Editing an antibody against an AMP-binding protein

The target is an AMP-binding protein from Amycolatopsis sp. FDAARGOS 1241: MTTLNTVPELFESIVARCGATPAVVDARSTLEYGDLNTTVNRLARRLIAEGVGPDSIVAVAVPKSNDLIVTMLAVLKAGGAYLPLDPAYPAERLSFMLSETRPALLVRTSTVDIFQMSLARVWRAAQPAG

The starting antibody Fv, numbered sequentially along its heavy (H:) and light (L:) chains, with unprefixed residues below belonging to the target: VH: EVQLVESGGGLVQPGGSLRLSCAASGFTDSPYNMHWVRQAPGKGLEWVASIYTILDVTYYADSVKGRFTISADTSKNTAYLQMNSLRAEDTAVYYCARLIPFTPIDDVVAFGYWGQGTLVTVSS VL: DIQMTQSPSSLSASVGDRVTITCRASQSIGNYLAWYQQKPGKAPKLLIYSASTLQSGVPSRFSGSRSGTDFTLTISSLQPEDFATYYCQQFDSSTEMYTFGQGTKVEIK

Co-folded model of the target and the binder:
């Protein structure tokens, strides 16, 4: 092929050839390419339903894990761009970073169930009258 | 000028409930985060609760967990502390407070803005 | 839980004296340490944050320092307006919890 491929296109080509091959491993699980792709697609459809598309920024505050990889790939499949945030930062620092970047969504995982990722609301600020 | 004004304190019986309000004014367009700190008569300071609205998270001291709920209405620039199942040891002046603004050089986790406090007395 | 031990609980000093107040953390807290002054009937006032950074508008006679888990507030030359109770405060980034020391009452002789 002579054209540039997106990361999702390259990933899907690997899934087609190597679906039963281990793709990602963390302390809790191993996901094969096929299972990884299925999980990523489910999250991507949820992100699209929430309005993610081209030029959407999705903040991702997920610990290093298979969930992080699923989330990053899902954002890319939805057509958005991810902004990685370290969940170990103090909440005040995270709040400042979100107020400055104003992403469309914040994705956090609160459980080990990949299919039930938390979606945070977009930040709303109200300034009192002076 | 930045101001924090607490209200809603008063006398309440053990087991009762009370809702405190903290109205904020003079703050610029920044994330709405608020903290409650209390001080029993003649005693030291005790942090009670925090809310970080953009993160949609709350944190509580162990002494109040399950009984108190912090919330905010950002359209009114107001935070609330709902206090249920009150005990005599909850008797205190309750301050709302905000951290001084984050700087890139230092992680600033210090309360630079305080209200005047509102007294809650839990007594039979 | 991280415990903060503040000492002394009270002290008496004369105007012009050098006053030192100490807080010890039960485990490492990095530089997540602040100092406050509180006068009777008033809200606390921030003096020092990040262990050693002086808050804007606070006189330069106040300073903070750290040695391991020991933190020190120093007033280099005590003034009459420095009669107050002083508190340290830590932040634990792993729990998002704040803890204050029990306070030090500074009385002027």
């Amino acid at each position: 092929m002579t054209t540039l491929n997106t990361v999702p296109e390259l990933f899907e080509s690997i899934v087609a050839r190597c679906g039963a091959t281990p793709a990602v491993v963390d302390a809790r699980s191993t996901l094969e390419y096929g299972d990884l792709n299925t999980t990523v697609n489910r999250l991507a459809r949820r992100l699209i339903a929430e309005g993610v598309g081209p030029d959407s920024i999705v903040a991702v505050a997920v610990p290093k894990s298979n969930d992080l990889i699923v989330t990053m790939l899902a954002v890319l499949k939805a057509g958005g761009a991810y902004l990685p945030l370290d969940p170990a930062y103090p909440a005040e620092r995270l709040s400042f970073m979100l107020s400055e970047t104003r992403p469309a969504l914040l994705v956090r995982t609160s459980t080990v169930d990949i299919f039930q990722m938390s979606l945070a609301r977009v930040w709303r600020a109200a300034q009192p009258a002076g | 000028e930045v101001q924090l004004v607490e209200s809603g304190g008063g006398l309440v019986q053990p087991g009762g409930s009370l809702r405190l309000s903290c109205a904020a004014s003079g703050f610029t367009d920044s994330p709405y985060n608020m903290h409650w700190v209390r001080q029993a008569p003649g005693k030291g300071l005790e942090w009670v609760a925090s809310i970080y609205t953009i993160l949609d998270v709350t944190y509580y001291a162990d002494s109040v967990k399950g009984r108190f709920t912090i919330s905010a209405d950002t359209s009114k620039n107001t935070a609330y502390l709902q206090m249920n199942s009150l005990r005599a040891e909850d008797t205190a002046v309750y301050y709302c407070a905000r951290l001084i603004p984050f700087t890139p050089i230092d992680d600033v986790v210090a309360f630079g803005y305080w209200g005047q406090g509102t007294l809650v007395t839990v007594s039979s | 839980d991280i415990q903060m031990t503040q000492s002394p609980s009270s002290l008496s000093a004369s105007v012009g004296d050098r006053v030192t107040i100490t807080c010890r953390a039960s485990q490492s807290i990095g530089n997540y340490l602040a100092w406050y002054q509180q006068k009777p009937g008033k809200a606390p006032k921030l003096l020092i944050y990040s262990a050693s950074t002086l808050q804007s508008g606070v006189p330069s006679r106040f300073s903070g320092s750290r040695s391991g888990t020991d933190f020190t507030l120093t007033i280099s030359s005590l003034q009459p307006e420095d009669f107050a109770t002083y508190y340290c405060q830590q932040f634990d980034s792993s729990t998002e919890m704040y803890t204050f020391g029990q306070g030090t009452k500074v009385e002027i002789k």

All structures and outcomes here are computed predictions, unverified by measurement.

1. What are H:tyrosine 32 to glycine, H:isoleucine 54 to leucine and H:aspartate 107 to isoleucine likely to do to binding? Likely diminish it, so the start remains the working design. H:Ile54 rests against Ser95 and Leu98, H:Asp107 forms a salt bridge with Arg93, and H:Tyr32 has no stable contact. The variant has no reliable pose, leaving the cause unclear.

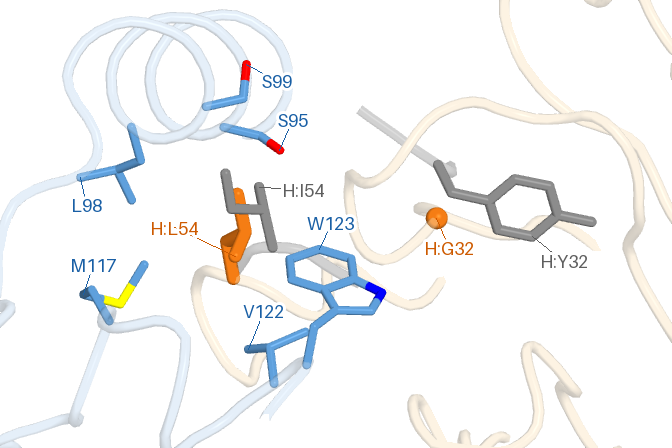
The edits at H:54 and H:32 near Ser95, Leu98 and Trp123, with old side chains gray, new ones orange and target residues blue. The close-ups each come from a single predicted structure, whose polar contacts are dashed; the text follows the consensus of the predictions, so the two can differ.

2. How do H:isoleucine 54 to leucine, H:aspartate 56 to glycine and H:phenylalanine 102 to tryptophan affect recognition of the target? Predicted recognition is essentially the same, and they are set aside. In CDR-H2, H:Leu54 keeps Leu98 and trades Ser95 for Ser99 and Trp123, while H:56 still only grazes Arg108. In CDR-H3, the larger ring adds Glu92 to its contacts with Arg93 and Phe96. L:Tyr32 reaches Pro90, but the H:Asp107 salt bridge disappears, so gains and losses may cancel.

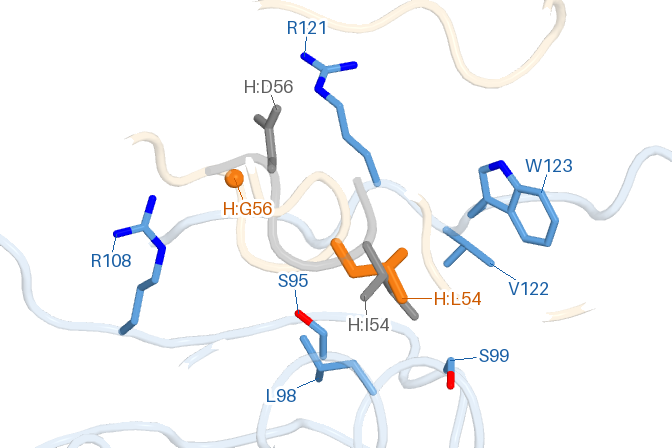
H:Ile54 to leucine and H:Asp56 to glycine near Leu98, Ser99, Arg108 and Trp123.

3. Would H:phenylalanine 27 to serine count as affinity-maturing? No, predicted affinity stays flat, and the edit is not kept. This CDR-H1 ring only brushes Pro128 and serine makes no lasting contact, so there seems little to lose.

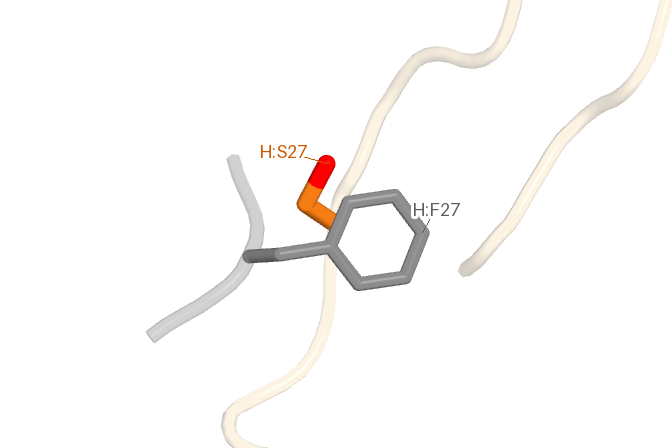
H:Phe27 to serine, with no target residue close enough to draw.

4. Should the combination of H:serine 30 to aspartate, H:asparagine 33 to leucine and H:valine 57 to aspartate be avoided? Yes, predicted binding drops sharply. H:Ser30 makes no regular contact and H:Val57 skims Arg108, but H:Asn33 hydrogen-bonds to Glu92, which a leucine side chain cannot do. That is a plausible cause, though the edits come together and yield no dependable pose.

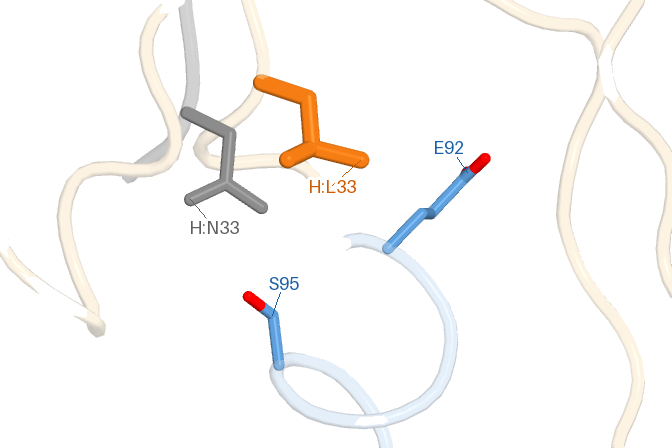
H:Asn33 to leucine beside Glu92 and Ser95.

5. What is the net effect of H:phenylalanine 27 to isoleucine, H:tyrosine 52 to arginine and H:aspartate 56 to glycine? A large predicted loss in binding, with no convincing pose. H:Phe27 and H:Asp56 are marginal contacts, and both change harmlessly in earlier rounds. Suspicion falls on H:Tyr52, whose flat ring lies against Ala91 and Glu92. Flexible arginine may replace it poorly, despite a charge that suits glutamate.

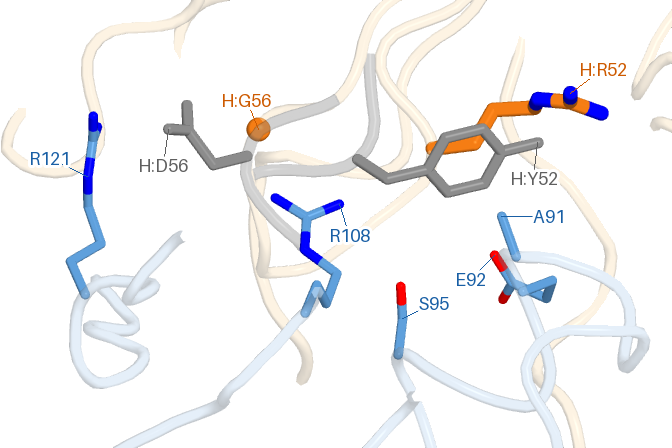
H:Tyr52 to arginine and H:Asp56 to glycine, overlaid on the earlier pose near Ala91, Glu92 and Arg108.

6. What is L:glutamate 96 to glutamine likely to do to binding? Likely enhance it, and this becomes the working design. The CDR-L3 glutamate sits against Pro90 and Ala91 and hydrogen-bonds to the Ala91 backbone. Glutamine keeps all that and adds a bond to the Tyr89 backbone. Its neutral amide can donate as well as accept hydrogen bonds, and is probably easier to bury than a charge. H:Asn33 also settles against Glu92, and L:Tyr32 against Pro90.

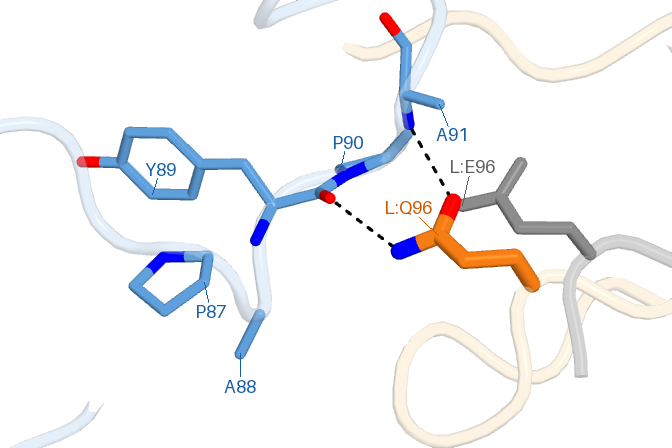
L:Glu96 to glutamine beside Tyr89, Pro90 and Ala91.

7. How does recognition respond to H:tyrosine 52 to phenylalanine, H:leucine 99 to aspartate and L:asparagine 31 to serine? It is predicted to suffer badly, with no trustworthy pose. H:Tyr52 and H:Leu99 both press against Glu92, while L:Asn31 has no stable partner. Aspartate at H:99 could repel Glu92, although the missing tyrosine hydroxyl may also matter.

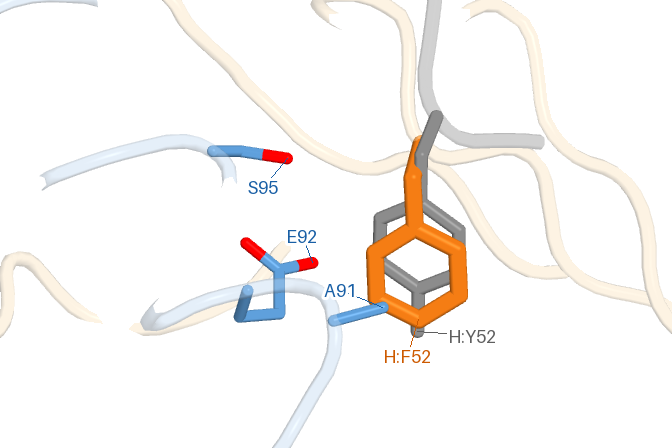
H:Tyr52 to phenylalanine, overlaid on the earlier pose near Ala91, Glu92 and Ser95.

8. Does H:serine 30 to phenylalanine mature affinity? No, computed affinity is about level, and the working design stands. Neither side chain holds a contact with the target, so the added hydrophobic surface apparently goes unused.

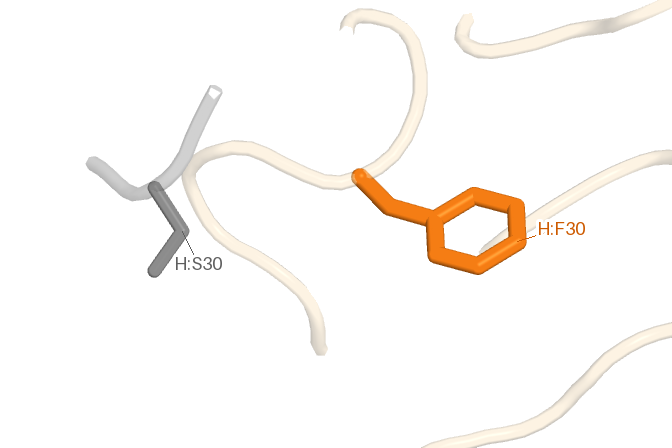
H:Ser30 to phenylalanine, with the old binder laid onto the new pose and no target residue near enough to draw.

9. Are H:asparagine 33 to aspartate, H:valine 109 to threonine and L:serine 93 to asparagine best avoided? As a set, yes: predicted binding falls steeply and no clear pose emerges. Beforehand, H:Asn33 bonds to Glu92, H:Val109 leans on Pro90 and L:Ser93 bonds to the Ala88 backbone. Aspartate would swap a hydrogen-bond donor for a repelling charge, and threonine would make a nonpolar contact more polar. Any of the three could contribute.

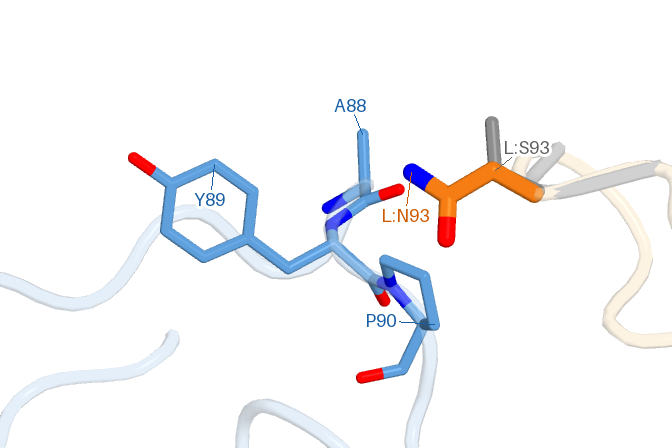
L:Ser93 to asparagine, overlaid on the earlier pose near Ala88, Tyr89 and Pro90.

10. What is the net effect of giving the working design H:aspartate 107 to glycine? Essentially none is predicted, and the aspartate stays. Its salt bridge with Arg93 vanishes, and glycine supplies nothing in return. As round 2 suggests, this pairing seems dispensable, perhaps because water competes well for both charges.

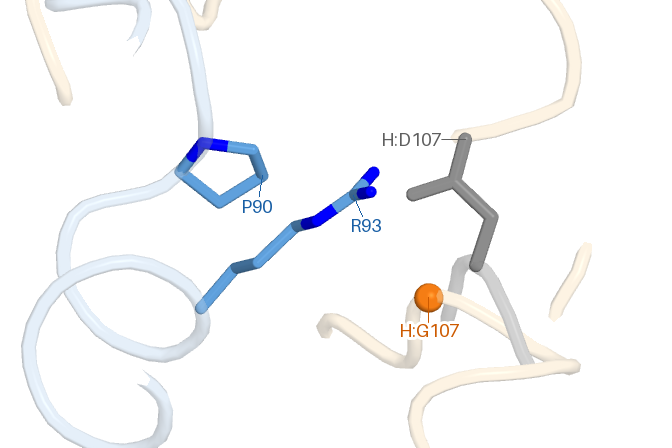
H:Asp107 to glycine near Pro90 and Arg93.

11. What is H:threonine 103 to serine likely to do to binding? Likely nothing, and it is not adopted. Neither residue engages the target consistently, so removing a methyl group here in CDR-H3 appears to cost little.

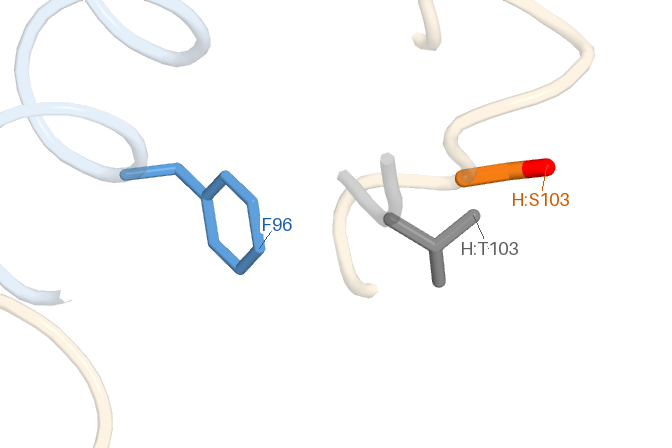
H:Thr103 to serine near Phe96.

12. What happens to recognition with H:aspartate 29 to glycine, H:serine 30 to phenylalanine and H:phenylalanine 102 to proline? Predicted recognition improves, and all three enter the working design. The pose shifts, and H:Phe30 now lies against the nonpolar Val122 and Ala125, while H:29 remains out of contact. H:Pro102 covers Glu92, Arg93 and Phe96 as the phenylalanine did, and the backbones of H:Thr103 and H:Asp106 gain hydrogen bonds to Arg93. H:Asn33 loses its packing against Glu92. Proline may shape CDR-H3 and glycine may loosen CDR-H1. Since H:Phe30 alone is neutral in round 8, its new contacts seem to depend on the accompanying edits.

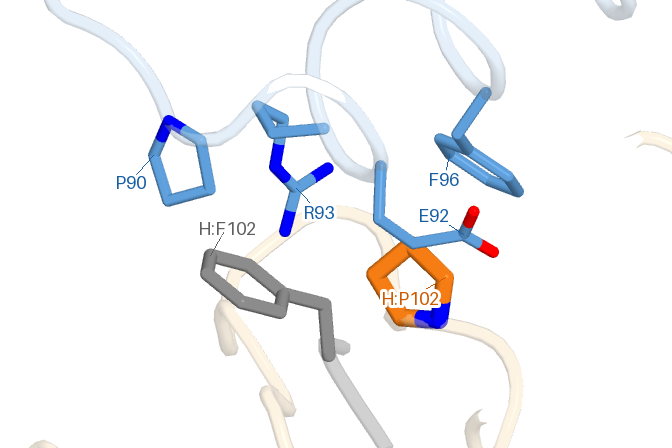
H:Phe102 to proline among Pro90, Glu92, Arg93 and Phe96.

13. Would H:tyrosine 52 to arginine, H:valine 57 to glutamine and H:proline 102 to tyrosine mature affinity? No, they greatly erode predicted affinity and leave no credible pose. H:Val57 is peripheral, but the other edits disturb the contacts of H:Tyr52 with Ala91 and Glu92, and of H:Pro102 with Glu92, Arg93 and Phe96. Arginine at H:52 again accompanies a large loss, without being tested alone.

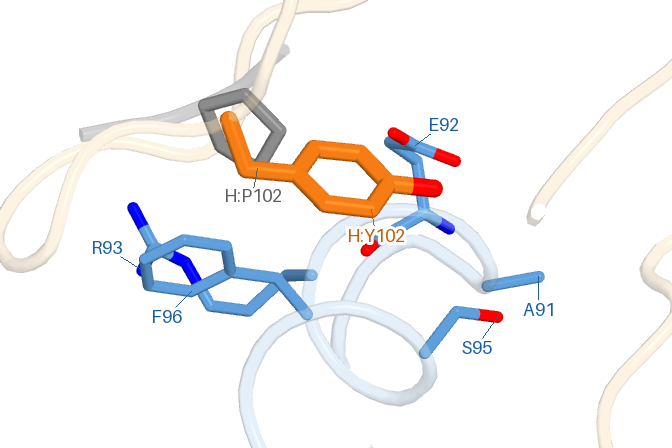
H:Pro102 to tyrosine, overlaid on the earlier pose near Glu92, Arg93 and Phe96.

14. Should H:proline 31 to leucine, H:valine 57 to threonine and H:isoleucine 100 to leucine be avoided? No, they boost predicted binding and are carried forward. Before and after, H:31 has no stable contact, H:57 grazes Arg108 and H:100 grazes Glu92. Elsewhere H:Ile54 gains Leu119, but H:Leu55 leaves Leu98, L:Tyr32 leaves Pro90 and L:Gln96 loses its bond to Tyr89. These contacts do not explain the gain.

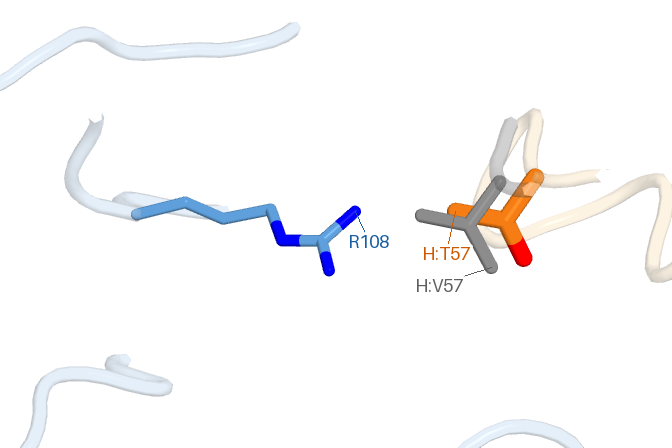
H:Val57 to threonine beside Arg108.

15. What is the net effect of H:glycine 29 to aspartate, H:tyrosine 32 to aspartate and L:glutamine 96 to glutamate? A large predicted loss in binding. By now H:Tyr32 hydrogen-bonds to Glu92 and lies along Glu92, Ser95, Phe96 and Ser99, whereas the short aspartate scarcely reaches Ser95. H:29 stays out of contact and L:96 keeps its contacts, though its charge returns. H:Leu55 gains Ser95, but H:Asn33 loses its Glu92 bond, H:Phe30 loses Val122 and H:Ile54 loses Leu119. The missing tyrosine is the likeliest cause, though it is not isolated.

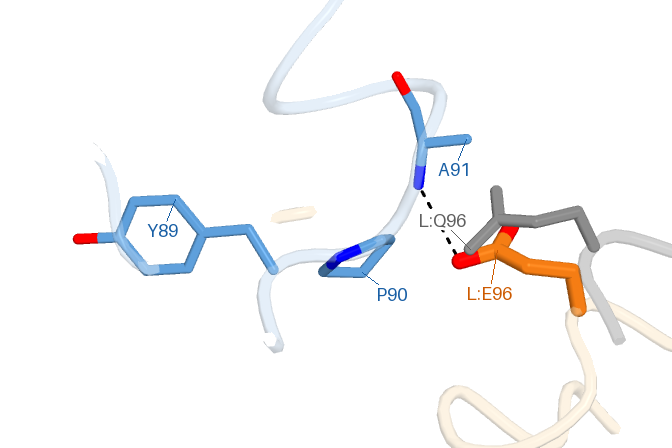
L:Gln96 to glutamate beside Tyr89, Pro90 and Ala91.

16. What are H:tyrosine 32 to aspartate, H:leucine 100 to proline and H:proline 102 to isoleucine likely to do to binding? Likely diminish it greatly. In place of the tyrosine's broad contact, H:Asp32 puts a negative charge close to Glu92, suggesting repulsion. H:100 still just brushes Glu92, and H:Ile102 keeps the proline's partners. H:Pro104 gains Phe96 and a backbone bond to Arg93, and H:Ile54 trades Ser99 for Ser95, but H:Phe30 comes away from Val122 and Trp123.

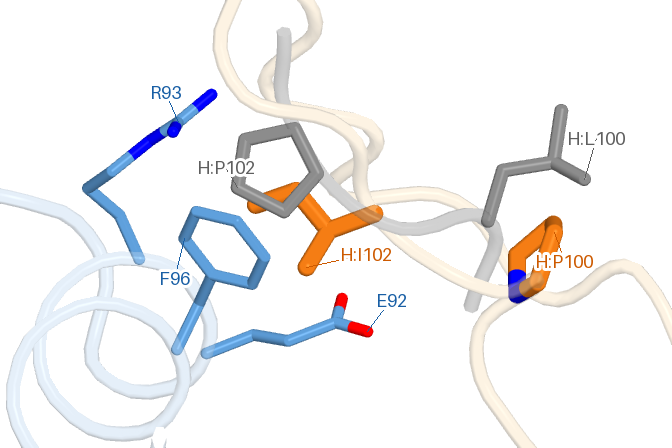
H:Pro102 to isoleucine and H:Leu100 to proline near Glu92, Arg93 and Phe96.

17. How does H:proline 102 to tyrosine alone affect recognition? Predicted recognition suffers, so proline stays. Tyrosine retains Arg93 and Phe96 but lets go of Glu92, and H:Tyr32 loses both its hydrogen bond to Glu92 and its packing on Glu92 and Ser95. L:Tyr32 and L:Ser93 gain Pro90, and L:Ser93 bonds to the Ala88 backbone, evidently without compensating. Large rings are tolerated here earlier, so proline's advantage may belong to the shifted pose.

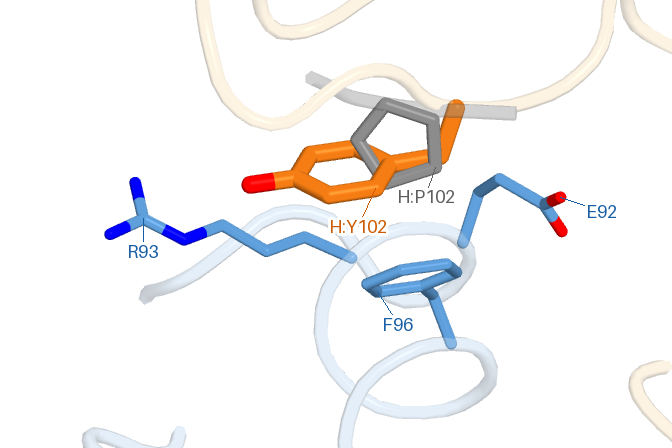
H:Pro102 to tyrosine beside Glu92, Arg93 and Phe96.

The best design is the working design from round 14, which also carries the edits of rounds 6 and 12. It is predicted to bind far better than the start, with moderate confidence in the interface: VH: EVQLVESGGGLVQPGGSLRLSCAASGFTGFLYNMHWVRQAPGKGLEWVASIYTILDTTYYADSVKGRFTISADTSKNTAYLQMNSLRAEDTAVYYCARLLPPTPIDDVVAFGYWGQGTLVTVSS VL: DIQMTQSPSSLSASVGDRVTITCRASQSIGNYLAWYQQKPGKAPKLLIYSASTLQSGVPSRFSGSRSGTDFTLTISSLQPEDFATYYCQQFDSSTQMYTFGQGTKVEIK

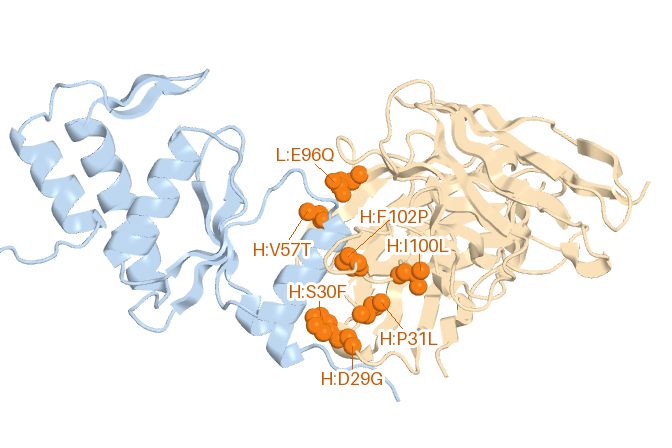
The whole final complex, with the target pale blue, the binder pale orange and side chains that differ from the start as orange spheres.

What does this target want from a binder? The predictions favor neutral side chains around the helical Glu92: hydrogen-bond donors at H:Tyr32 and H:Asn33, and close packing from H:Tyr52, H:Leu99 and the compact H:Pro102. They favor hydrophobic residues along the neighboring helical surface, with H:Phe30 on Val122, Trp123 and Ala126, H:Ile54 on Leu98, Leu119 and Trp123, and H:Leu55 on Ala91 and Leu94. Pro90 suits the nonpolar H:Val109 and L:Phe91, and beside it glutamine is preferred to glutamate at L:96. Arg93 takes backbone hydrogen bonds from CDR-H3, while its salt bridge appears optional.

The predictions argue against tyrosine at H:102 in the final pose. They also discourage replacing H:Tyr52 or placing aspartate near Glu92 at H:32, H:33 or H:99, though that evidence comes only from combined edits.